Engineer: The target is a Streptomyces protein containing a TetR family transcriptional regulator C-terminal domain. The site is mostly helical, and the binder is a nanobody.

Target: MDKALTEESDPRTGFARMLHEAATAYTDPGHPAGCLVITAATNYSTLTADIEQDLRERRRANVRSFETRLEDARSRGSLGKDTDTRALAVYFAAVVQGMSQQARDGATTEELRRVAEFAMTVWPPSSAS

Starting nanobody: QVQLQESGGGLVQAGGSLRLSCAASGRTSSLNLMGWFRQAPGKEREFVATVQLSSGSTVYADFVKGRFTLSRDNAKNMVYLQMNSLKPEDTAVYYCGASEVEFGPRTTFFYDYWGQGTQVTVSS

Co-folded model of the target and the binder:
């Protein structure tokens, strides 16, 4: 509702919360381990070409959504003007994909929370010139 | 270009029930999440419940788990929030939100579209 509100509109906090939620969601014993879209892409070697294309498009949309929000953060001065927002978007997508696989391989919620904390250390300092 | 329209709010006595509806229109094929947030006067908008549209998987806030049930009708691009055993503290404006990505269902940051809100008032 209001962009003037709180840390929820802060891009660093938004990504940190997303990764924290993934750590919990991917290890929830009431759900299949990992992310459904990521899991389907890695486990179905016999998928039809149409299904494979749809899943790929969904993963690319995730990267674009991350990139858009990082570009907005850069334009507001929350990230330095020289930040490679595309690379950072792909980085966070890779982190989430890796968290999903680690959950399937038996990683605990706490282990994935530490991964999320580590991932956030790459957040560049803001640089308003 | 997605538009969300809520309905079903109103005044209800404590212990009563309401069913909220949210209709999505426009380019709805791009949506991955639809759900509900609420905002009481003087408070931040808080997560209530969300469903992943492709799988039907739902996530609920701890405070509403067991009393509220989120369901969907993909053919109609509708989500519903059945709210039972309502308490005065459930009084808030309830907002439908939708996101084009599957991440961050509990935070407003990744929701791209919002409705205008529907008032729920629970009297003691």
């Amino acid at each position: 509702m209001d962009k003037a509100l709180t840390e929820e509109s802060d891009p660093r906090t938004g990504f940190a919360r997303m990764l924290h939620e993934a750590a919990t969601a991917y290890t929830d014993p009431g759900h299949p381990a990992g992310c459904l879209v990521i899991t389907a892409a890695t486990n179905y070697s016999t998928l039809t070409a149409d299904i494979e294309q749809d899943l790929r498009e969904r993963r690319r949309a995730n990267v674009r959504s991350f990139e858009t929000r990082l570009e907005d953060a850069r334009s507001r001065g929350s990230l330095g003007k020289d930040t490679d927002t595309r690379a950072l978007a792909v980085y966070f997508a890779a982190v989430v994909q890796g968290m999903s696989q680690q959950a399937r391989d038996g990683a605990t919620t706490e282990e994935l929370r530490r991964v999320a904390e580590f991932a956030m250390t790459v957040w560049p300092p803001s640089s308003a010139s | 270009q997605v538009q969300l329209q809520e309905s079903g709010g109103g005044l209800v006595q404590a212990g009563g029930s309401l069913r909220l509806s949210c209709a999505a229109s426009g380019r709805t094929s791009s949506l991955n999440l639809m759900g509900w947030f609420r905002q009481a006067p003087g408070k931040e908008r808080e997560f209530v419940a969300t469903v992943q549209l492709s799988s039907g998987s739902t996530v609920y806030a701890d405070f509403v788990k067991g009393r509220f049930t989120l369901s969907r009708d993909n053919a109609k691009n509708m989500v519903y929030l059945q709210m039972n055993s309502l308490k005065p503290e459930d009084t808030a404006v309830y907002y439908c939100g939708a996101s084009e990505v599957e991440f961050g269902p509990r935070t407003t940051f990744f929701y791209d579209y919002w409705g205008q809100g529907t008032q729920v008032t629970v009297s003691s």

Analyst: All structures and binding effects here are computed, not measured. Numbering is sequential along each chain, without an antibody scheme. Each candidate is compared with the template, the best design so far.

Engineer: What does F103L/T107S do in CDR3?

Analyst: It is predicted to bind worse. In the template, Phe103 rests against target Met18, Asn62, Phe66 and Val96, and Thr107 against target Arg17. The candidate has no reliable pose, so the cause is unclear.

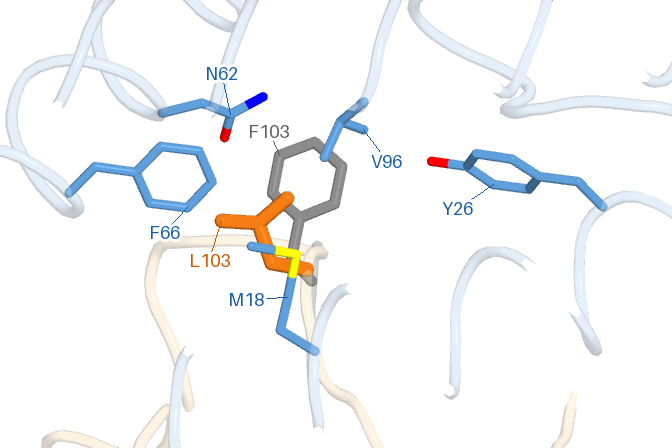
F103L overlaid on the template pose near target Met18 and Phe66, with the old side chain gray, the new orange and target residues blue. Throughout, dashed lines are the polar contacts of just the one model drawn; the description keeps to bonds found in a majority of the models.

Engineer: And L33I/S54R, in CDR1 and CDR2?

Analyst: It is a far poorer predicted binder, with an uncertain pose. Binder Leu33 has no steady contact, while Ser54 grazes target Arg58, which might repel another arginine.

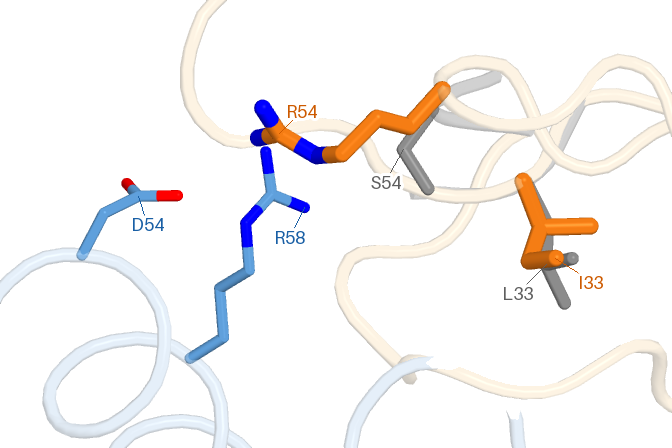
L33I/S54R overlaid on the template pose near target Asp54 and Arg58.

Engineer: What about F103Q/P105Y?

Analyst: It is expected to reduce affinity. Binder Pro105 only brushes target Glu21. Polar glutamine may suit Phe103's largely hydrophobic surroundings poorly, but no dependable pose confirms this.

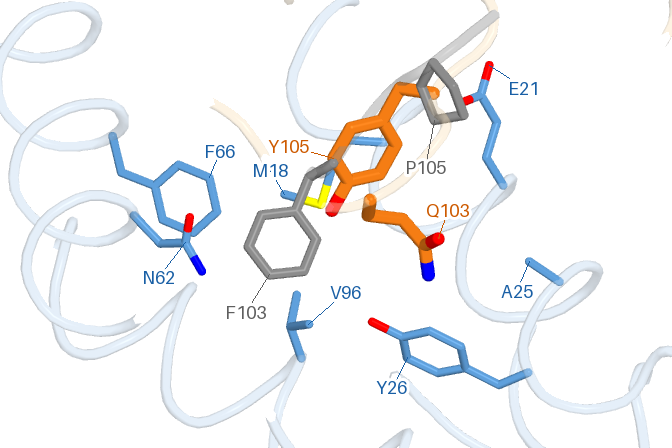
F103Q/P105Y overlaid on the template pose near target Met18, Glu21 and Phe66.

Engineer: How does Q52F/S54T fare in CDR2?

Analyst: It is predicted to bind better and becomes the template. Binder position 52 loses a faint contact with target Val37, and position 54 grazes target Leu36 instead of Arg58. These marginal contacts don't explain the gain.

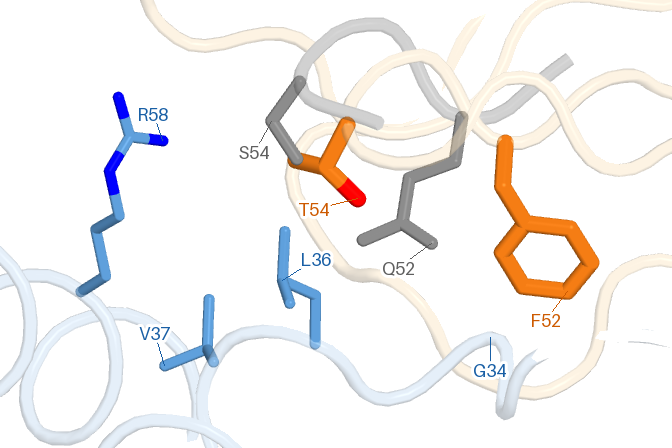
Q52F/S54T near target Leu36, Val37 and Arg58.

Engineer: And R106H/D112E in CDR3?

Analyst: Predicted binding is worse, and the pose is unresolved. The template's Arg106 has a backbone hydrogen bond with target Glu21, and its Asp112 forms a salt bridge with target Arg69. Mostly neutral histidine or longer glutamate may disturb these pairings.

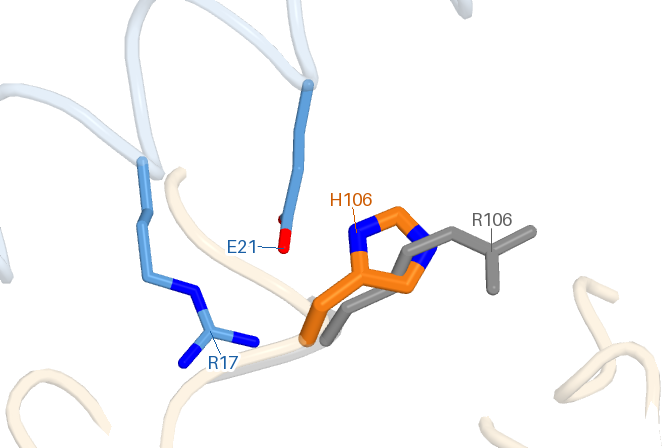
R106H overlaid on the template pose near target Arg17 and Glu21.

Engineer: What comes of F52I/F109L?

Analyst: Predicted affinity is about the same, so the template stays. Neither residue at binder position 52 makes steady contact. In CDR3, Leu109 loses target Pro11 but keeps Gly14, Phe15 and the backbone hydrogen bond with Arg69, suggesting a smaller hydrophobe can serve.

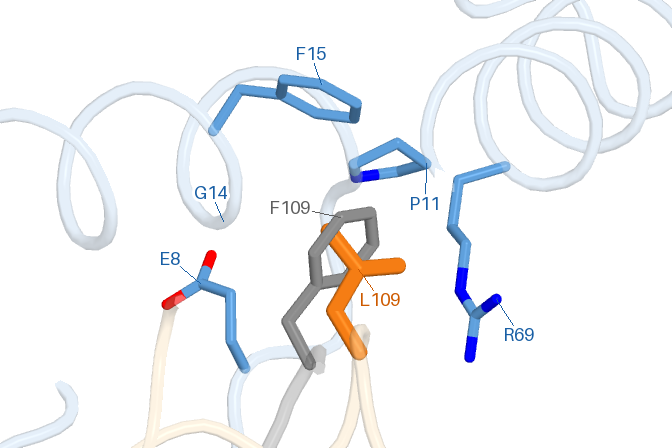
F109L near target Pro11, Gly14, Phe15 and Arg69.

Engineer: And T54K/E102P?

Analyst: It is a poorer predicted binder. Lys54 trades threonine's light touch on target Leu36 for contact with Arg58, where like charges may repel. Binder Pro102 meets target Asn62 instead of Cys35 and Val37, and may constrain CDR3. Binder Phe110 gains target Gly14, apparently without compensating.

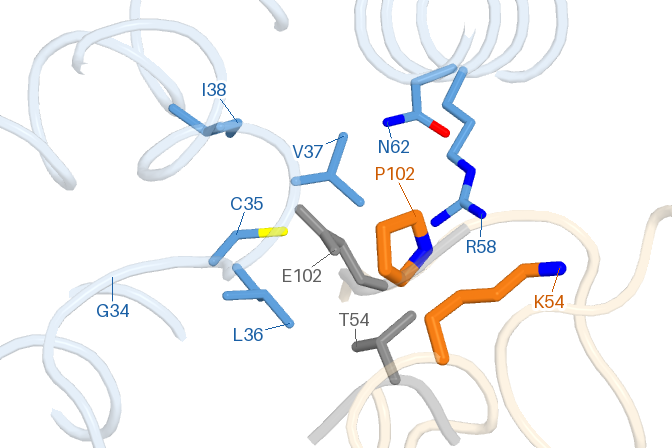
T54K/E102P near target Cys35, Val37, Arg58 and Asn62.

Engineer: How about T54S/F103L?

Analyst: This is expected to enhance affinity and becomes the template. Binder Ser54 again grazes target Arg58, and Leu103 keeps target Met18, Asn62 and Phe66 while losing Val96. Binder Val101 gains target Ser65, Pro105 gains target Glu21, and Glu102 leaves target Cys35 and Val37. Leucine may let the loop settle differently, though its earlier loss alongside T107S suggests context matters.

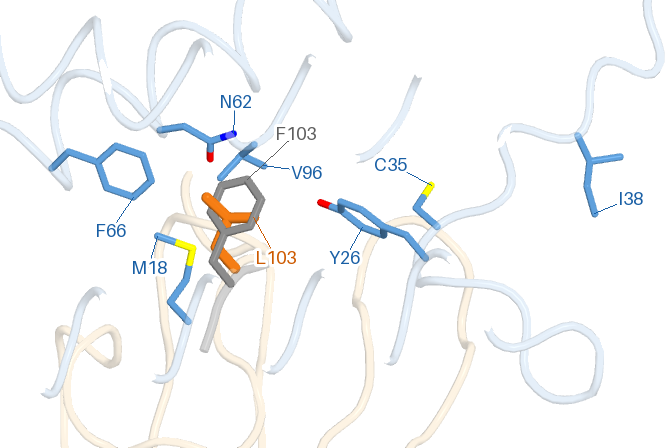
F103L near target Met18, Asn62, Phe66 and Val96.

Engineer: What does L103F/P105F do?

Analyst: It is predicted to bind worse. Binder Phe103 adds target Cys35, Ile38 and Val96, while Phe105 adds target Ala25 and a backbone hydrogen bond with Glu21. The pose shifts, so the extra contacts may come at the expense of overall fit.

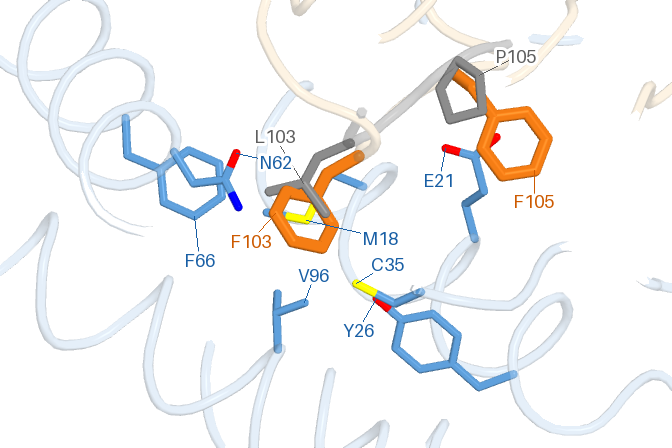
L103F/P105F near target Met18, Glu21, Cys35 and Val96.

Engineer: And V101A/L103F?

Analyst: Predicted binding is far worse. Binder Val101 lies against target Ala61, Asn62 and Ser65, whereas alanine only skims the latter two. Binder Phe103 adds target Ile38 and Val96. Shrinking one side chain while enlarging the other may seat the loop poorly.

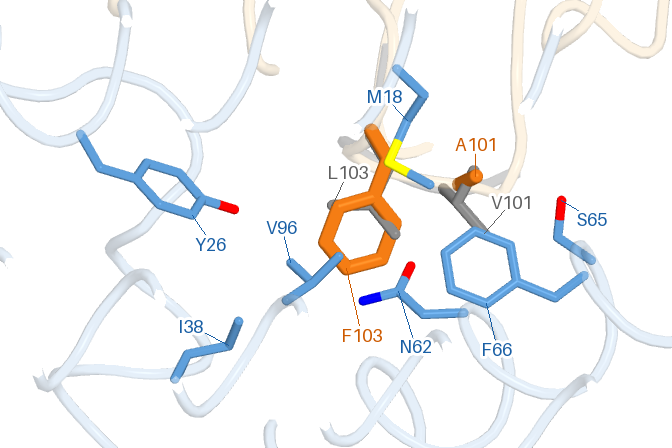
V101A/L103F near target Ile38, Asn62, Ser65 and Val96.

Engineer: What about S57V/T58R in CDR2?

Analyst: Expected affinity is essentially unchanged, and the template stays. Neither original residue makes steady contact; the valine reaches target Pro32, while the arginine finds no partner. As the pose shifts, binder Phe109 gains target Glu8 and framework Glu44 nears the like-charged target Glu7, effects that might cancel.

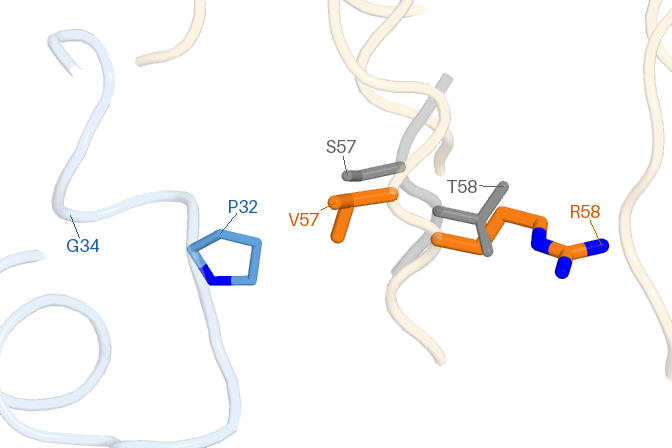
S57V/T58R near target Pro32 and Gly34.

Engineer: And L103V/G104N?

Analyst: It is a much poorer predicted binder and cannot be placed reliably. Valine may fall short of leucine's hydrophobic partners. Binder Gly104 lightly touches target Met18 and Glu21, perhaps leaving no room for a side chain.

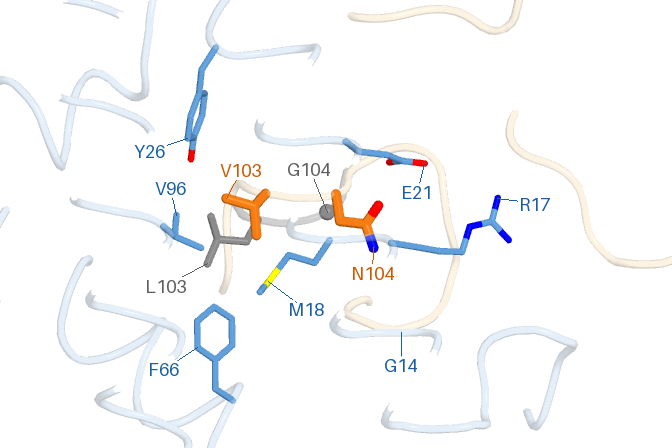
L103V/G104N near target Met18, Glu21 and Phe66.

Engineer: How does G104I/R106L fare?

Analyst: It is expected to reduce affinity sharply. Leucine cannot keep the salt bridge between binder Arg106 and target Glu21, and isoleucine may crowd or stiffen the loop at Gly104. Without a trustworthy pose, both reasons are tentative.

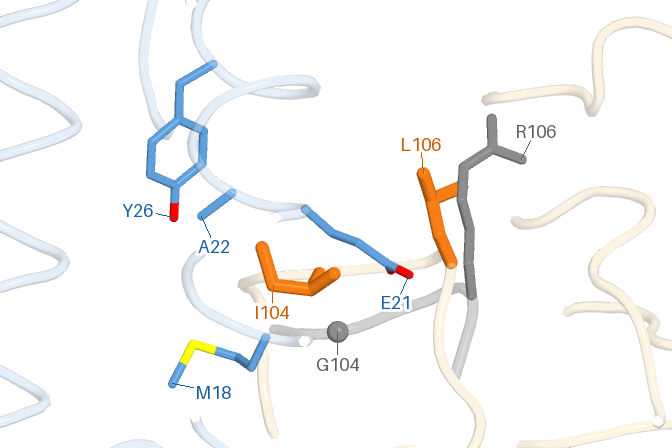
G104I/R106L near target Met18 and Glu21.

Engineer: And E102D/L103F?

Analyst: It is predicted to bind far worse. The template's Glu102 forms a salt bridge with target Arg58; aspartate, perhaps too short, only brushes target Cys35, Val37 and Asn62. Binder Phe103 regains target Val96, but Pro105 loses target Glu21.

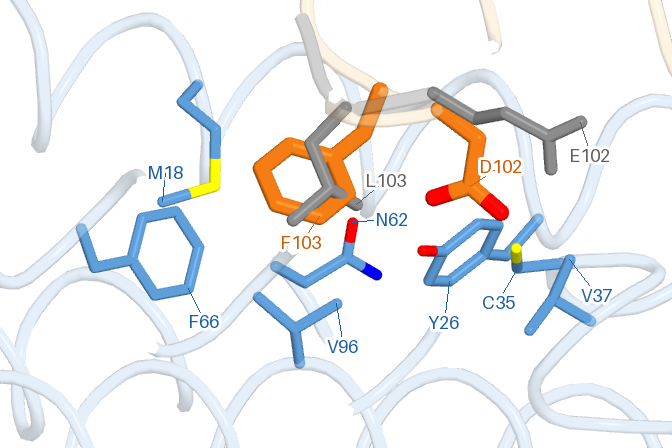
E102D/L103F near target Cys35, Val37, Asn62 and Val96.

Engineer: What about L103F/R106S?

Analyst: Predicted affinity falls steeply. Binder Ser106 hydrogen-bonds to target Glu21 but lacks arginine's packing and salt bridge, and binder Pro105 loses that glutamate too. Phe103 again reaches target Val96, and either replacement could be responsible.

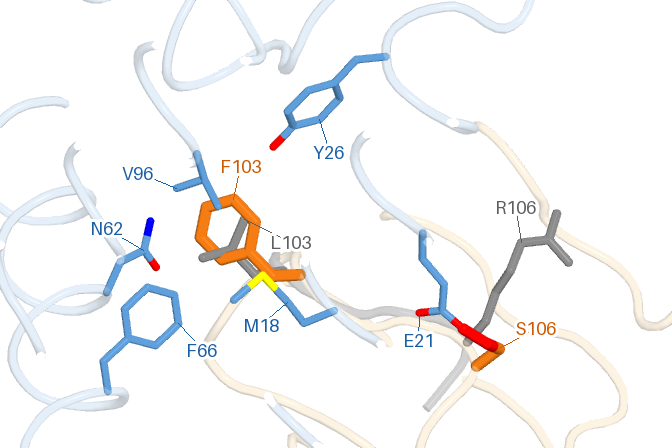
L103F/R106S near target Met18, Glu21 and Val96.

Engineer: And G104N/F109L?

Analyst: This is a far poorer predicted binder, with no settled pose. The template's Phe109 contacts target Ser9, Pro11, Gly14, Phe15 and Arg69. Since F109L is tolerated alongside F52I, suspicion falls on losing binder Gly104, although no candidate isolates that.

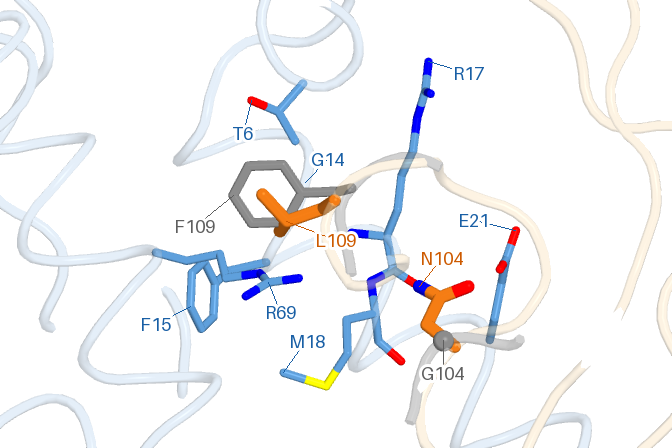
G104N/F109L near target Phe15, Met18, Glu21 and Arg69.

Engineer: What does V101A/P105F do?

Analyst: It is predicted to bind better and becomes the template. Binder Ala101 keeps only target Asn62, and position 105 moves from target Glu21 to His31. Binder Ser54 and Val59 gain packing against target Arg58 and Pro32, respectively, and Glu102 gains a backbone hydrogen bond with target Asn62. Both replacements lose when paired with L103F, suggesting this loop prefers Leu103.

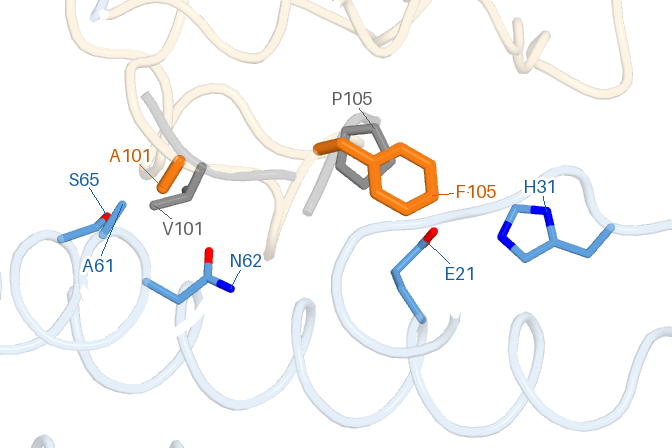
V101A/P105F near target Glu21, His31 and Asn62.

Engineer: And A101G/R106K?

Analyst: It is expected to enhance affinity and is carried forward. Binder Gly101 gives up packing on target Asn62, only skimming that helix. Lys106 keeps arginine's packing against target Glu21 and adds a backbone hydrogen bond, while binder Thr107 also gains a hydrogen bond there. Glycine's flexibility may help these form.

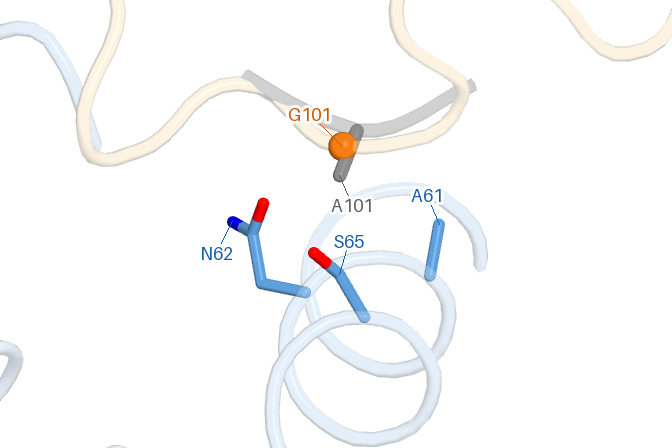
A101G near target Ala61, Asn62 and Ser65.

Engineer: Which design is best overall?

Analyst: That last candidate, a far better predicted binder than the start, with a confidently modelled interface. It carries Q52F/V101G/F103L/P105F/R106K.

Final nanobody: QVQLQESGGGLVQAGGSLRLSCAASGRTSSLNLMGWFRQAPGKEREFVATVFLSSGSTVYADFVKGRFTLSRDNAKNMVYLQMNSLKPEDTAVYYCGASEGELGFKTTFFYDYWGQGTQVTVSS

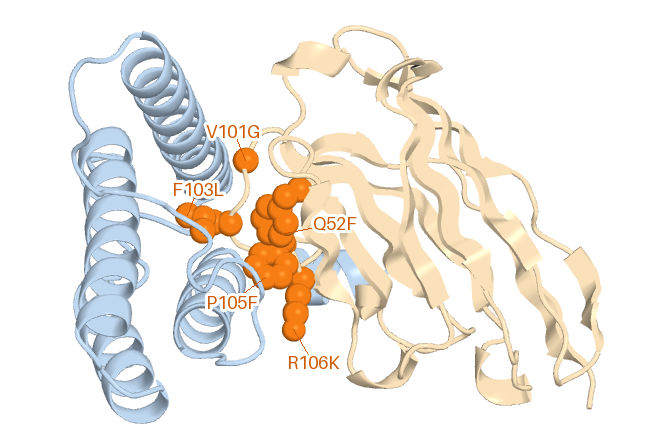
The final complex, with the target pale blue, the binder pale orange and side chains that differ from the start as orange spheres.

Engineer: What does this target want from a binder?

Analyst: The predictions favor a hydrophobic CDR3 core: Leu103 against target Met18, Phe66 and Val96, with Phe109 and Phe110 around target Gly14, Phe15 and Arg69. Binder Phe52 and Phe105 cover target Leu36.

Around that core they favor polar partners: binder Glu102 and Ser54 for target Arg58, Asp112 for target Arg69, Lys106 and Thr107 for target Glu21, and Thr108 for target Glu8. A small residue at binder position 101 suits the loop alongside Leu103 and Phe105.

In the binder, they disfavor positive charge at 54, replacing Gly104 or Glu102, losing the positive charge at 106, and restoring Phe103. Because the replacements come in pairs, each of these preferences is an inference.